Target, a bacterial mRNA interferase: MGVVAKVRWFDIWLVNLDPTQGSEFQKTRPAVIVSPDEMNRHIRTIIIAPMTSVRREYPTRINLTFQRKKGQIVLDQVRTVGKSRLLKRLGRLSDARARDVADKLTQMFRYA

Starting nanobody, numbered sequentially: EVQLVESGGGVVQPGGSLRLSCAASGFIKNSDDMYWYRQAAGIERELIASIDSDGTNDYVDSVKGRFTISRDNSENTMYLQMNSLRAEDTGLYYCAALRSTNVFFDFALYWGQGTLVTVSS

Modelled complex:
Amino acid sequence: MGVVAKVRWFDIWLVNLDPTQGSEFQKTRPAVIVSPDEMNRHIRTIIIAPMTSVRREYPTRINLTFQRKKGQIVLDQVRTVGKSRLLKRLGRLSDARARDVADKLTQMFRYA
Amino acid sequence: EVQLVESGGGVVQPGGSLRLSCAASGFIKNSDDMYWYRQAAGIERELIASIDSDGTNDYVDSVKGRFTISRDNSENTMYLQMNSLRAEDTGLYYCAALRSTNVFFDFALYWGQGTLVTVSS
Repeated sequence: MGVVAKVRWFDIWLVNLDPTQGSEFQKTRPAVIVSPDEMNRHIRTIIIAPMTSVRREYPTRINLTFQRKKGQIVLDQVRTVGKSRLLKRLGRLSDARARDVADKLTQMFRYA
Repeated sequence: EVQLVESGGGVVQPGGSLRLSCAASGFIKNSDDMYWYRQAAGIERELIASIDSDGTNDYVDSVKGRFTISRDNSENTMYLQMNSLRAEDTGLYYCAALRSTNVFFDFALYWGQGTLVTVSS
């Protein structure tokens, strides 16, 4: 485990989401890597969906339990981050949840 | 609460060496992960080295083989040994510590204020 040599599609990483870096508490969040491995290997940035413990009933949110903690994957807040913001690999989505994420993202961006 | 202070920066010629230190005003927990970042003028901070709670370290390709991260928890200090320095290594070097909280993978990330390294002829 270390700096982002092996960032994989649908891994879960702890990410630094604070836009400024100072001596105050930084906002870190678990997040799912939603960019494909072809992008992850070749581009300095990756696409993530943050995770939260606050549950809301939105169609763009996927419920899960990860390492015995309940939460949601927040697909309405997907964003691009630089790889230096990846702090720690926490694990990986189950195949079932990965399919849910991919299906929902496809539905969200379907033209017409 | 942890306050981090970097030291050991300075001016050095290409090919030279420096050893940076990161001293904590509180204690460093064995479970903390520790990091060195650097920031060249006009760009975002770059993560360059990490050492996790198990002592496993990693580096970006540009510093592999030249830089070595280490920690001494009994002295509440982390180090970065920088060898074979190049002009491209010039920048402000920050240490950071990542500490787990008890809330849904919520971690506190603490930063130092930075120490300047200048590599010039």

All structures, and all effects on binding, were computed rather than measured.

## Round 1: S50N and F107N

Binder Ser50 grazed target Gly2 and Val3, while Phe107 lay against target Leu14, Lys88 and Leu90, its backbone hydrogen-bonded to Thr28. The variant was predicted to bind more tightly and became the reference, the design to build on and beat.

Asn50 met target Gly2 and Val3 and bonded to the latter's backbone, while Asn107 kept only Leu14. The new bond may have helped, but neither replacement was tested alone.

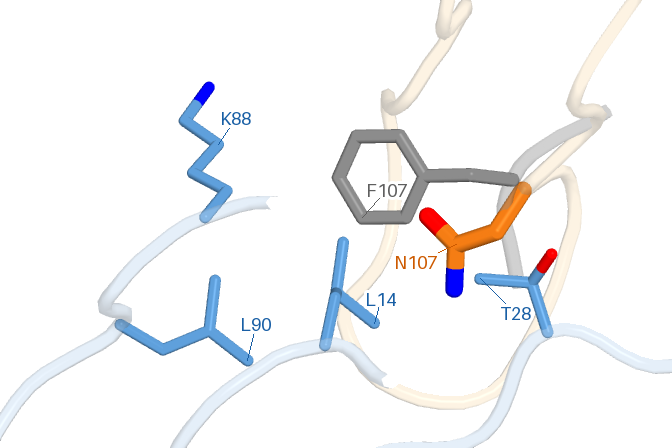
F107N, with the old side chain gray, the new one orange, and target Leu14, Thr28, Lys88 and Leu90 blue. The close-ups each come from a single predicted structure, whose polar contacts are dashed; the discussion ignores those that don't recur across predictions.

## Round 2: L98Y and S100L

In the binder's CDR3 loop, Leu98 rested on target Leu14, Leu87 and Lys88, and Ser100 skimmed Leu14. A large loss was predicted. The variant could not be placed reliably, so crowding by the larger side chains is only a guess.

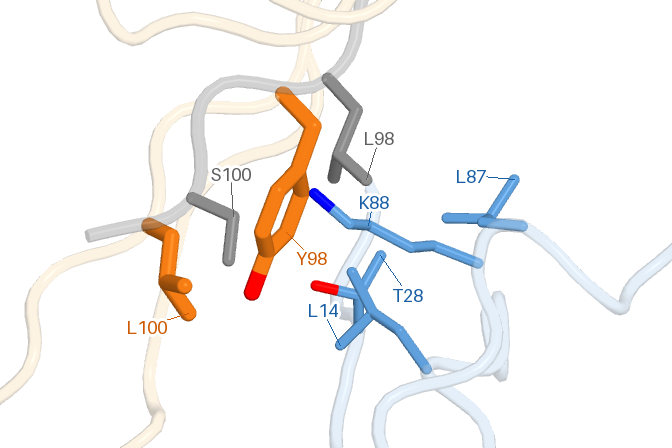
L98Y and S100L beside target Leu14, Thr28, Leu87 and Lys88.

## Round 3: S100Y

Binder Ser100, just reaching target Leu14, was now replaced alone. This brought a predicted gain and was carried forward.

Tyr100 hydrogen-bonded to target Gln67 and leaned on Lys88 and Leu90, although binder Asn50 lost its bond to the target. Tyrosine probably suited this site because its ring can cover nonpolar atoms while its hydroxyl reaches a polar partner.

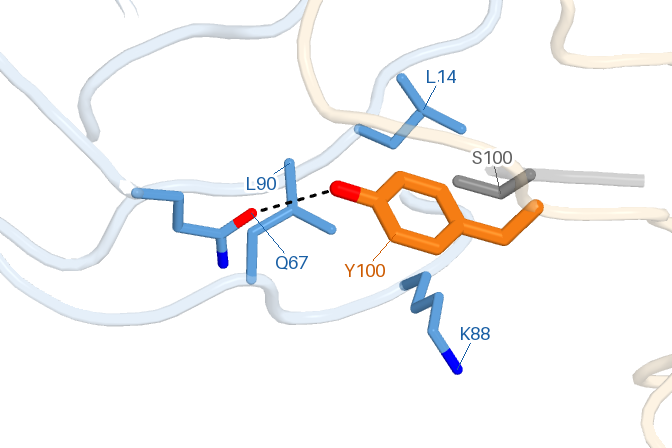
S100Y with target Leu14, Gln67, Lys88 and Leu90.

## Round 4: D52L and N107T

Binder Asp52 had no stable partner, and Asn107 touched target Leu14. The variant was predicted to bind more weakly than the reference. Leu52 scarcely reached target Leu87 and Thr107 kept Leu14, so the leucine may have added hydrophobic surface with little to bury it against.

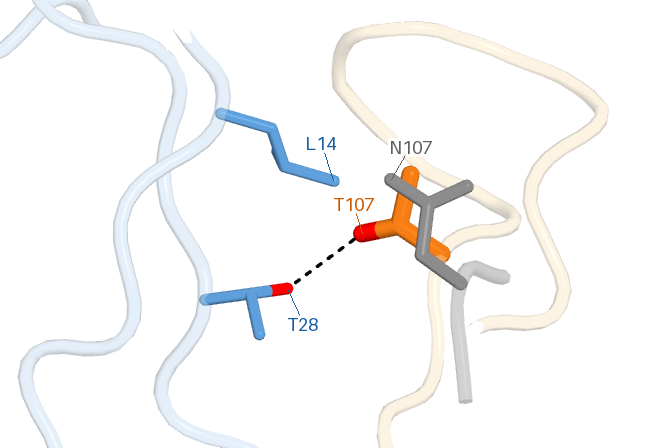
N107T near target Leu14 and Thr28.

## Round 5: D58E, Y59R and Y100L

Binder Asp58 contacted target Gly2, Tyr59 brushed target Val3, and Tyr100 spanned target Gln67, Lys88 and Leu90. The result was a predicted loss. Glu58 and Arg59 only grazed Val3, and Leu100 kept just Lys88. Losing the tyrosine's reach and hydrogen bond plausibly contributed.

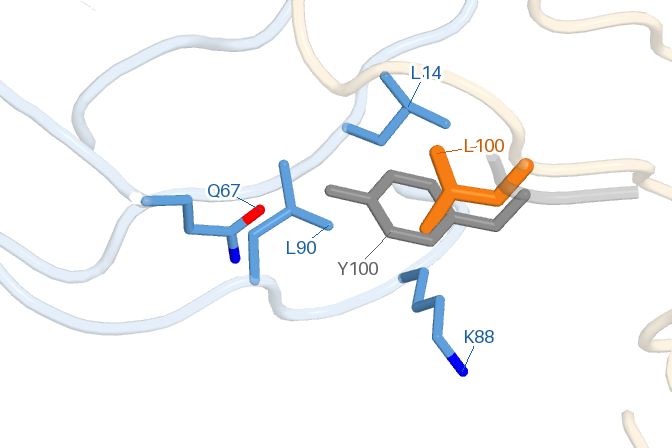
Y100L with target Leu14, Gln67, Lys88 and Leu90.

## Round 6: D52S, Y100N and F104W

Binder Phe104 sat among target Pro30, Met51, Thr52, Ser53, Lys69 and Gly71. Replacing it along with the unengaged Asp52 and with Tyr100, the partner of target Gln67, weakened predicted binding.

Trp104 kept those neighbors and added target Phe66, bonding to its backbone. Ser52 stayed unengaged and Asn100 made only faint contact, so any benefit from tryptophan may have been masked by the missing tyrosine.

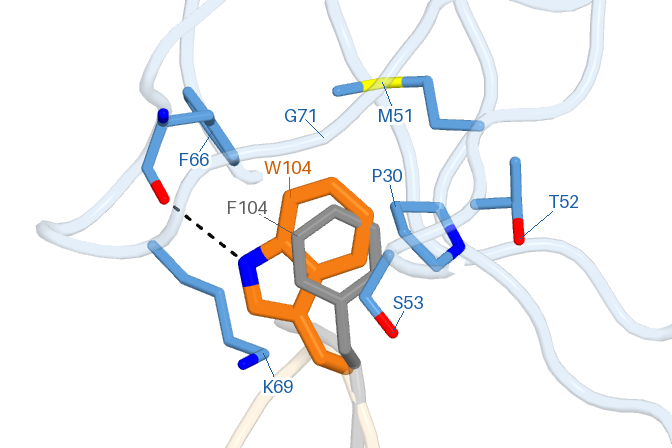
F104W among target Pro30, Met51, Thr52, Ser53, Phe66, Lys69 and Gly71.

## Round 7: N50E, Y59R and N107D

Binder Asn50 and Tyr59 lightly touched target Val3, and Asn107 met target Leu14. Predicted binding fell sharply, and no dependable complex emerged. Burying new charges near nonpolar residues is costly, but there were no contacts to support that explanation.

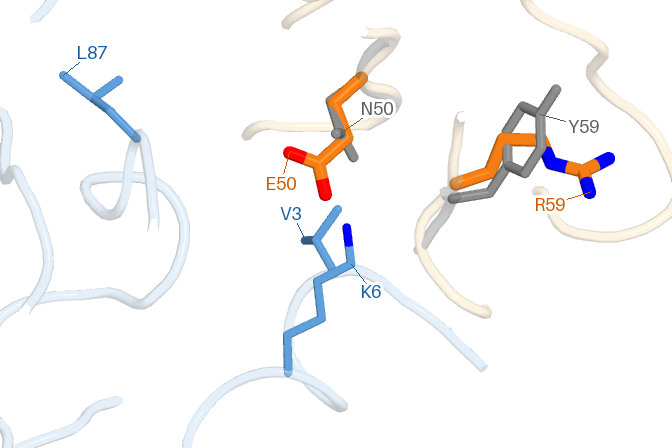
N50E and Y59R, overlaid on the reference pose, near target Val3, Lys6 and Leu87.

## Round 8: D33Y, D58N and A108L

Binder Asp33 formed a salt bridge with target Lys88, Asp58 touched target Gly2, and Ala108 had no lasting contact. With a predicted gain, this variant became the reference.

Tyr33 lay against target Lys88, Asn58 against Val3, and Leu108 against Phe25 and Lys27. Binder Trp111 also reached Phe25. Added nonpolar contact may have outweighed the lost salt bridge, though the credit cannot be divided.

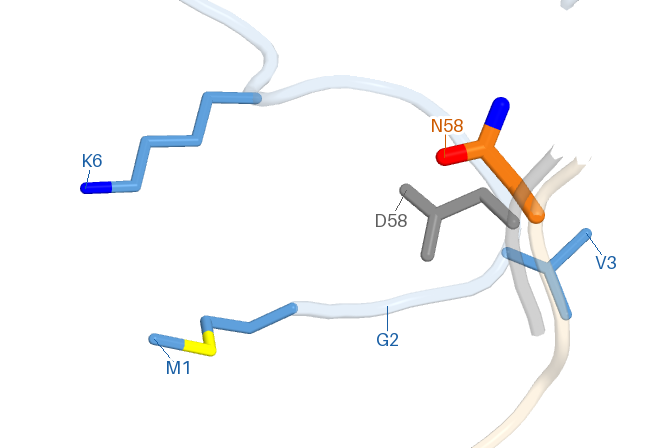
D58N beside target Met1, Gly2, Val3 and Lys6.

## Round 9: V103M, N107V and L108Y

Binder Val103 touched target Pro30, Phe66 and Lys69, Asn107's backbone now bonded to target Thr28, and Leu108 covered target Phe25 and Lys27. Together the replacements gave a predicted loss.

Val107 and Tyr108 retained those partners, but Met103 kept only Lys69, and binder Tyr100 lost its bond to target Gln67. The loop may have settled less favorably.

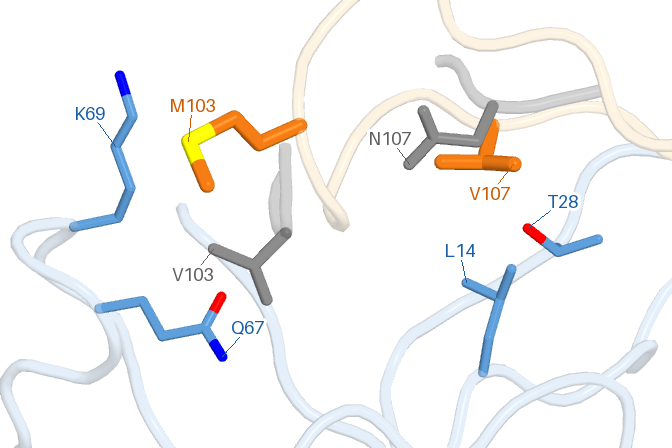
V103M and N107V near target Leu14, Thr28, Gln67 and Lys69, with the old binder overlaid on the new pose.

## Round 10: Y100M, V103F and F104L

Binder Tyr100 bonded to target Gln67, while Val103 and Phe104 shared the surface around target Pro30 and Lys69. The variant was predicted to bind more weakly.

Met100 lacked the hydrogen bond, Phe103 hardly reached Lys69, and Leu104 left target Met51 and Thr52 to binder Phe105. Shape, it seems, mattered beyond hydrophobicity.

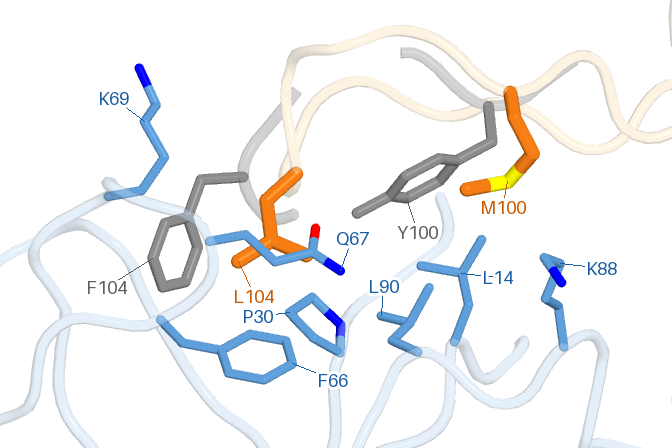
F104L and Y100M with target Leu14, Pro30, Phe66, Gln67, Lys69 and Lys88.

## Round 11: N107L

Binder Asn107 held target Thr28 through its backbone. This single replacement caused a large predicted loss.

Leu107 still bonded to Thr28 and added target Leu14, while binder Val103 left target Pro30. These contacts do not readily explain so large an effect. Asparagine may support the loop's conformation.

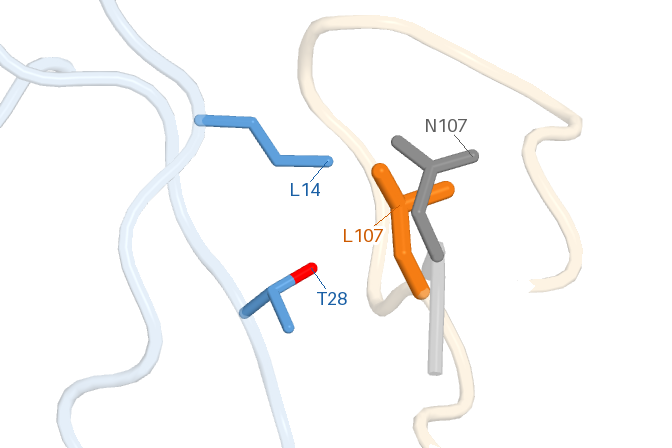
N107L beside target Leu14 and Thr28.

## Round 12: N58D and N107G

Binder Asn58 rested on target Val3, and Asn107 bonded to target Thr28. Much weaker binding was predicted.

Asp58 shifted to target Gly2 and Val4. Gly107 kept Thr28, but binder Tyr100 lost its bond to target Gln67. Glycine may have loosened the loop, although the restored charge at 58 could also have mattered.

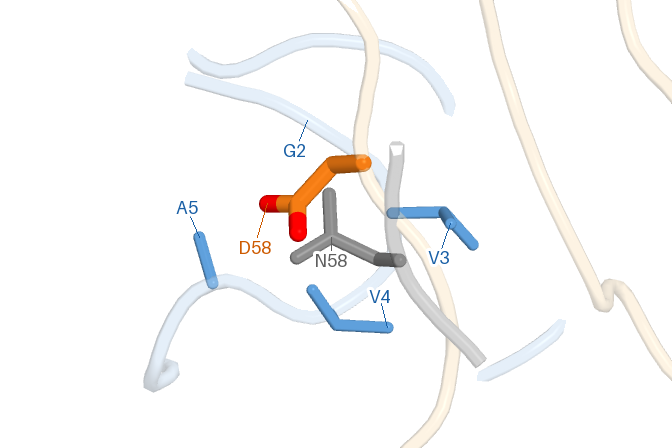
N58D with target Gly2, Val3, Val4 and Ala5.

## Round 13: N50M, Y100K and N107L

Binder Asn50 grazed target Val3, Tyr100 engaged target Gln67, Lys88 and Leu90, and Asn107 held target Thr28. The predicted loss was large.

Met50 remained marginal, Leu107 kept Thr28, and Lys100 found no stable partner, perhaps repelled by target Lys88. N107L had been costly alone, so the others' share is uncertain.

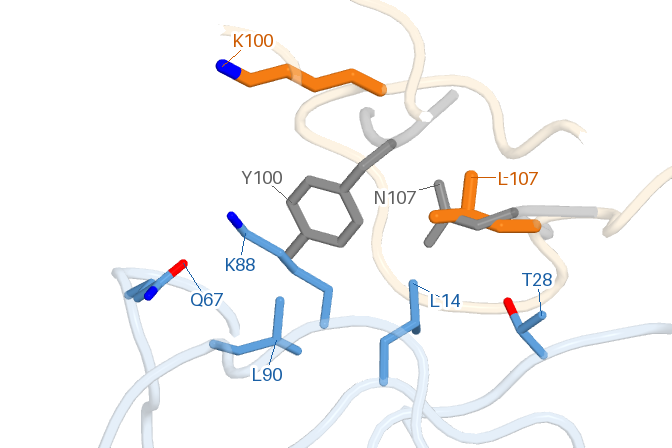
N107L and Y100K with target Leu14, Thr28, Gln67, Lys88 and Leu90.

## Round 14: N58Y and N102Q

Binder Asn58 contacted target Val3, and Asn102 met target Lys69. Predicted binding was essentially unchanged, and the reference stayed. Tyr58 moved onto target Val4 and Ala5 while Gln102 nearly left Lys69, suggesting either tolerant positions or offsetting effects.

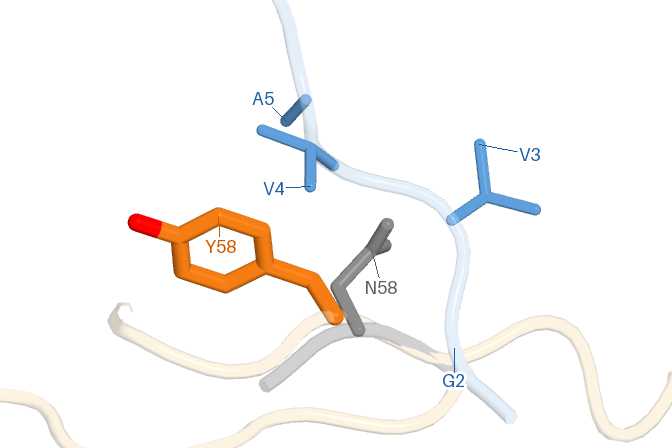
N58Y beside target Gly2, Val3, Val4 and Ala5.

## Round 15: L109T

Binder Leu109 nestled against target Asn16 and Leu87 and shared a backbone hydrogen bond with Gln26. The variant was predicted to bind far more weakly.

Thr109 made only glancing contacts and lost that bond. The longer, nonpolar leucine probably both filled the space and held the backbone in position.

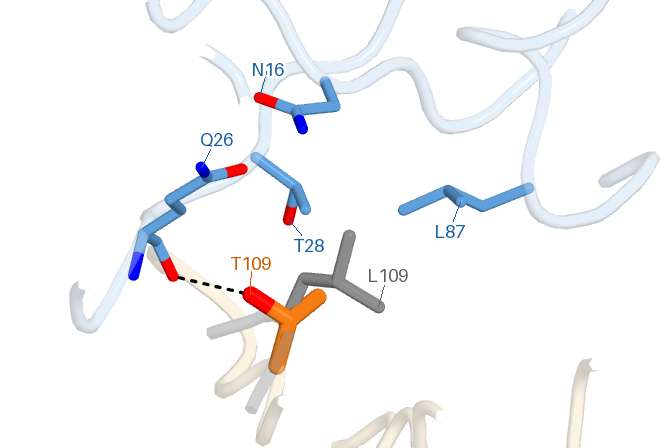
L109T among target Asn16, Gln26, Thr28 and Leu87.

## Round 16: Y100L, V103F and L108T

Binder Tyr100 bonded to target Gln67, Val103 met target Pro30, Phe66 and Lys69, and Leu108 covered target Phe25 and Lys27. A large predicted loss followed.

Leu100 was nearly disengaged, Phe103 kept only Lys69, and Thr108 only Phe25. Binder Phe104 also left target Thr52 and Ser53, so the cost was probably spread along the loop.

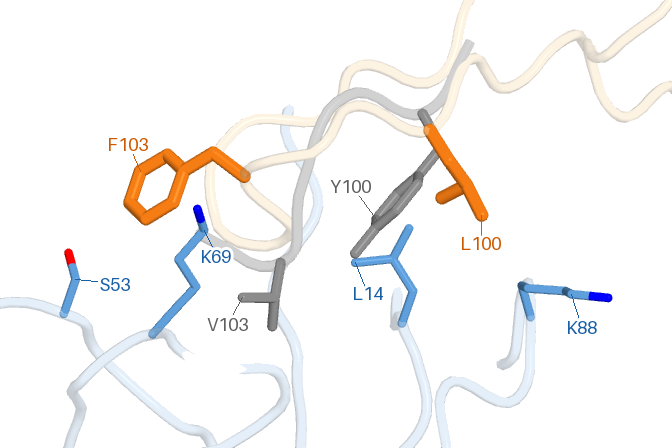
V103F and Y100L near target Leu14, Ser53, Lys69 and Lys88, with the old binder overlaid on the new pose.

## Round 17: Y35R and N107D

Binder Tyr35 lay on target Leu87 and bonded to its backbone, while Asn107 held target Thr28. Predicted binding dropped steeply, with no trustworthy placement to inspect. Either replacement could have been responsible, though N107D was also in the unplaced variant of round 7.

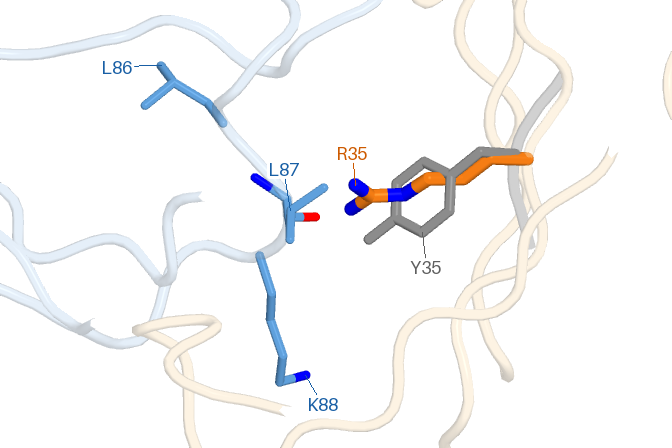
Y35R, overlaid on the reference pose, near target Leu86, Leu87 and Lys88.

## The resulting design

The round 8 variant ranked best and was predicted to bind far more tightly than the start. It carried D33Y, S50N, D58N, S100Y, F107N and A108L.

Its sequence: EVQLVESGGGVVQPGGSLRLSCAASGFIKNSDYMYWYRQAAGIERELIANIDSDGTNNYVDSVKGRFTISRDNSENTMYLQMNSLRAEDTGLYYCAALRYTNVFFDNLLYWGQGTLVTVSS

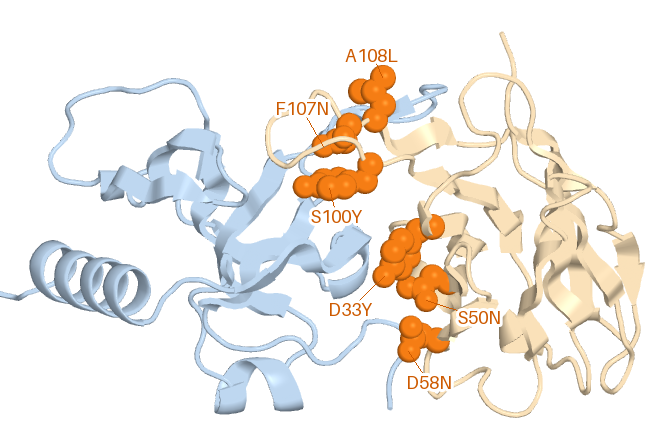
The final complex, with the target pale blue, the binder pale orange and side chains differing from the start as orange spheres.

The predictions favored a CDR3 with closely fitted side chains. Single replacements gave the clearest evidence: tyrosine at 100 to reach target Gln67, Lys88 and Leu90, asparagine over leucine at 107 beside target Thr28, and leucine over threonine at 109 against target Asn16 and Leu87. Combined replacements suggested a compact valine at 103 and an aromatic ring at 104 near target Pro30 and Lys69, with leucine at 108 over target Phe25.

The modelled interface also rested on binder Tyr33 and Leu98 against target Lys88, and on Tyr35 against target Leu87. In the framework, which was never varied, Tyr37 and Leu47 met target Ser84, Glu44 formed a salt bridge with target Arg85, and Trp111 lay along target Glu24 to Gln26.

The predictions argued against giving up binder Tyr100, Asn107 or Leu109. Less certainly, they disfavored extra bulk at 98 or 103 and new charges at 35, 50, 59 or 107.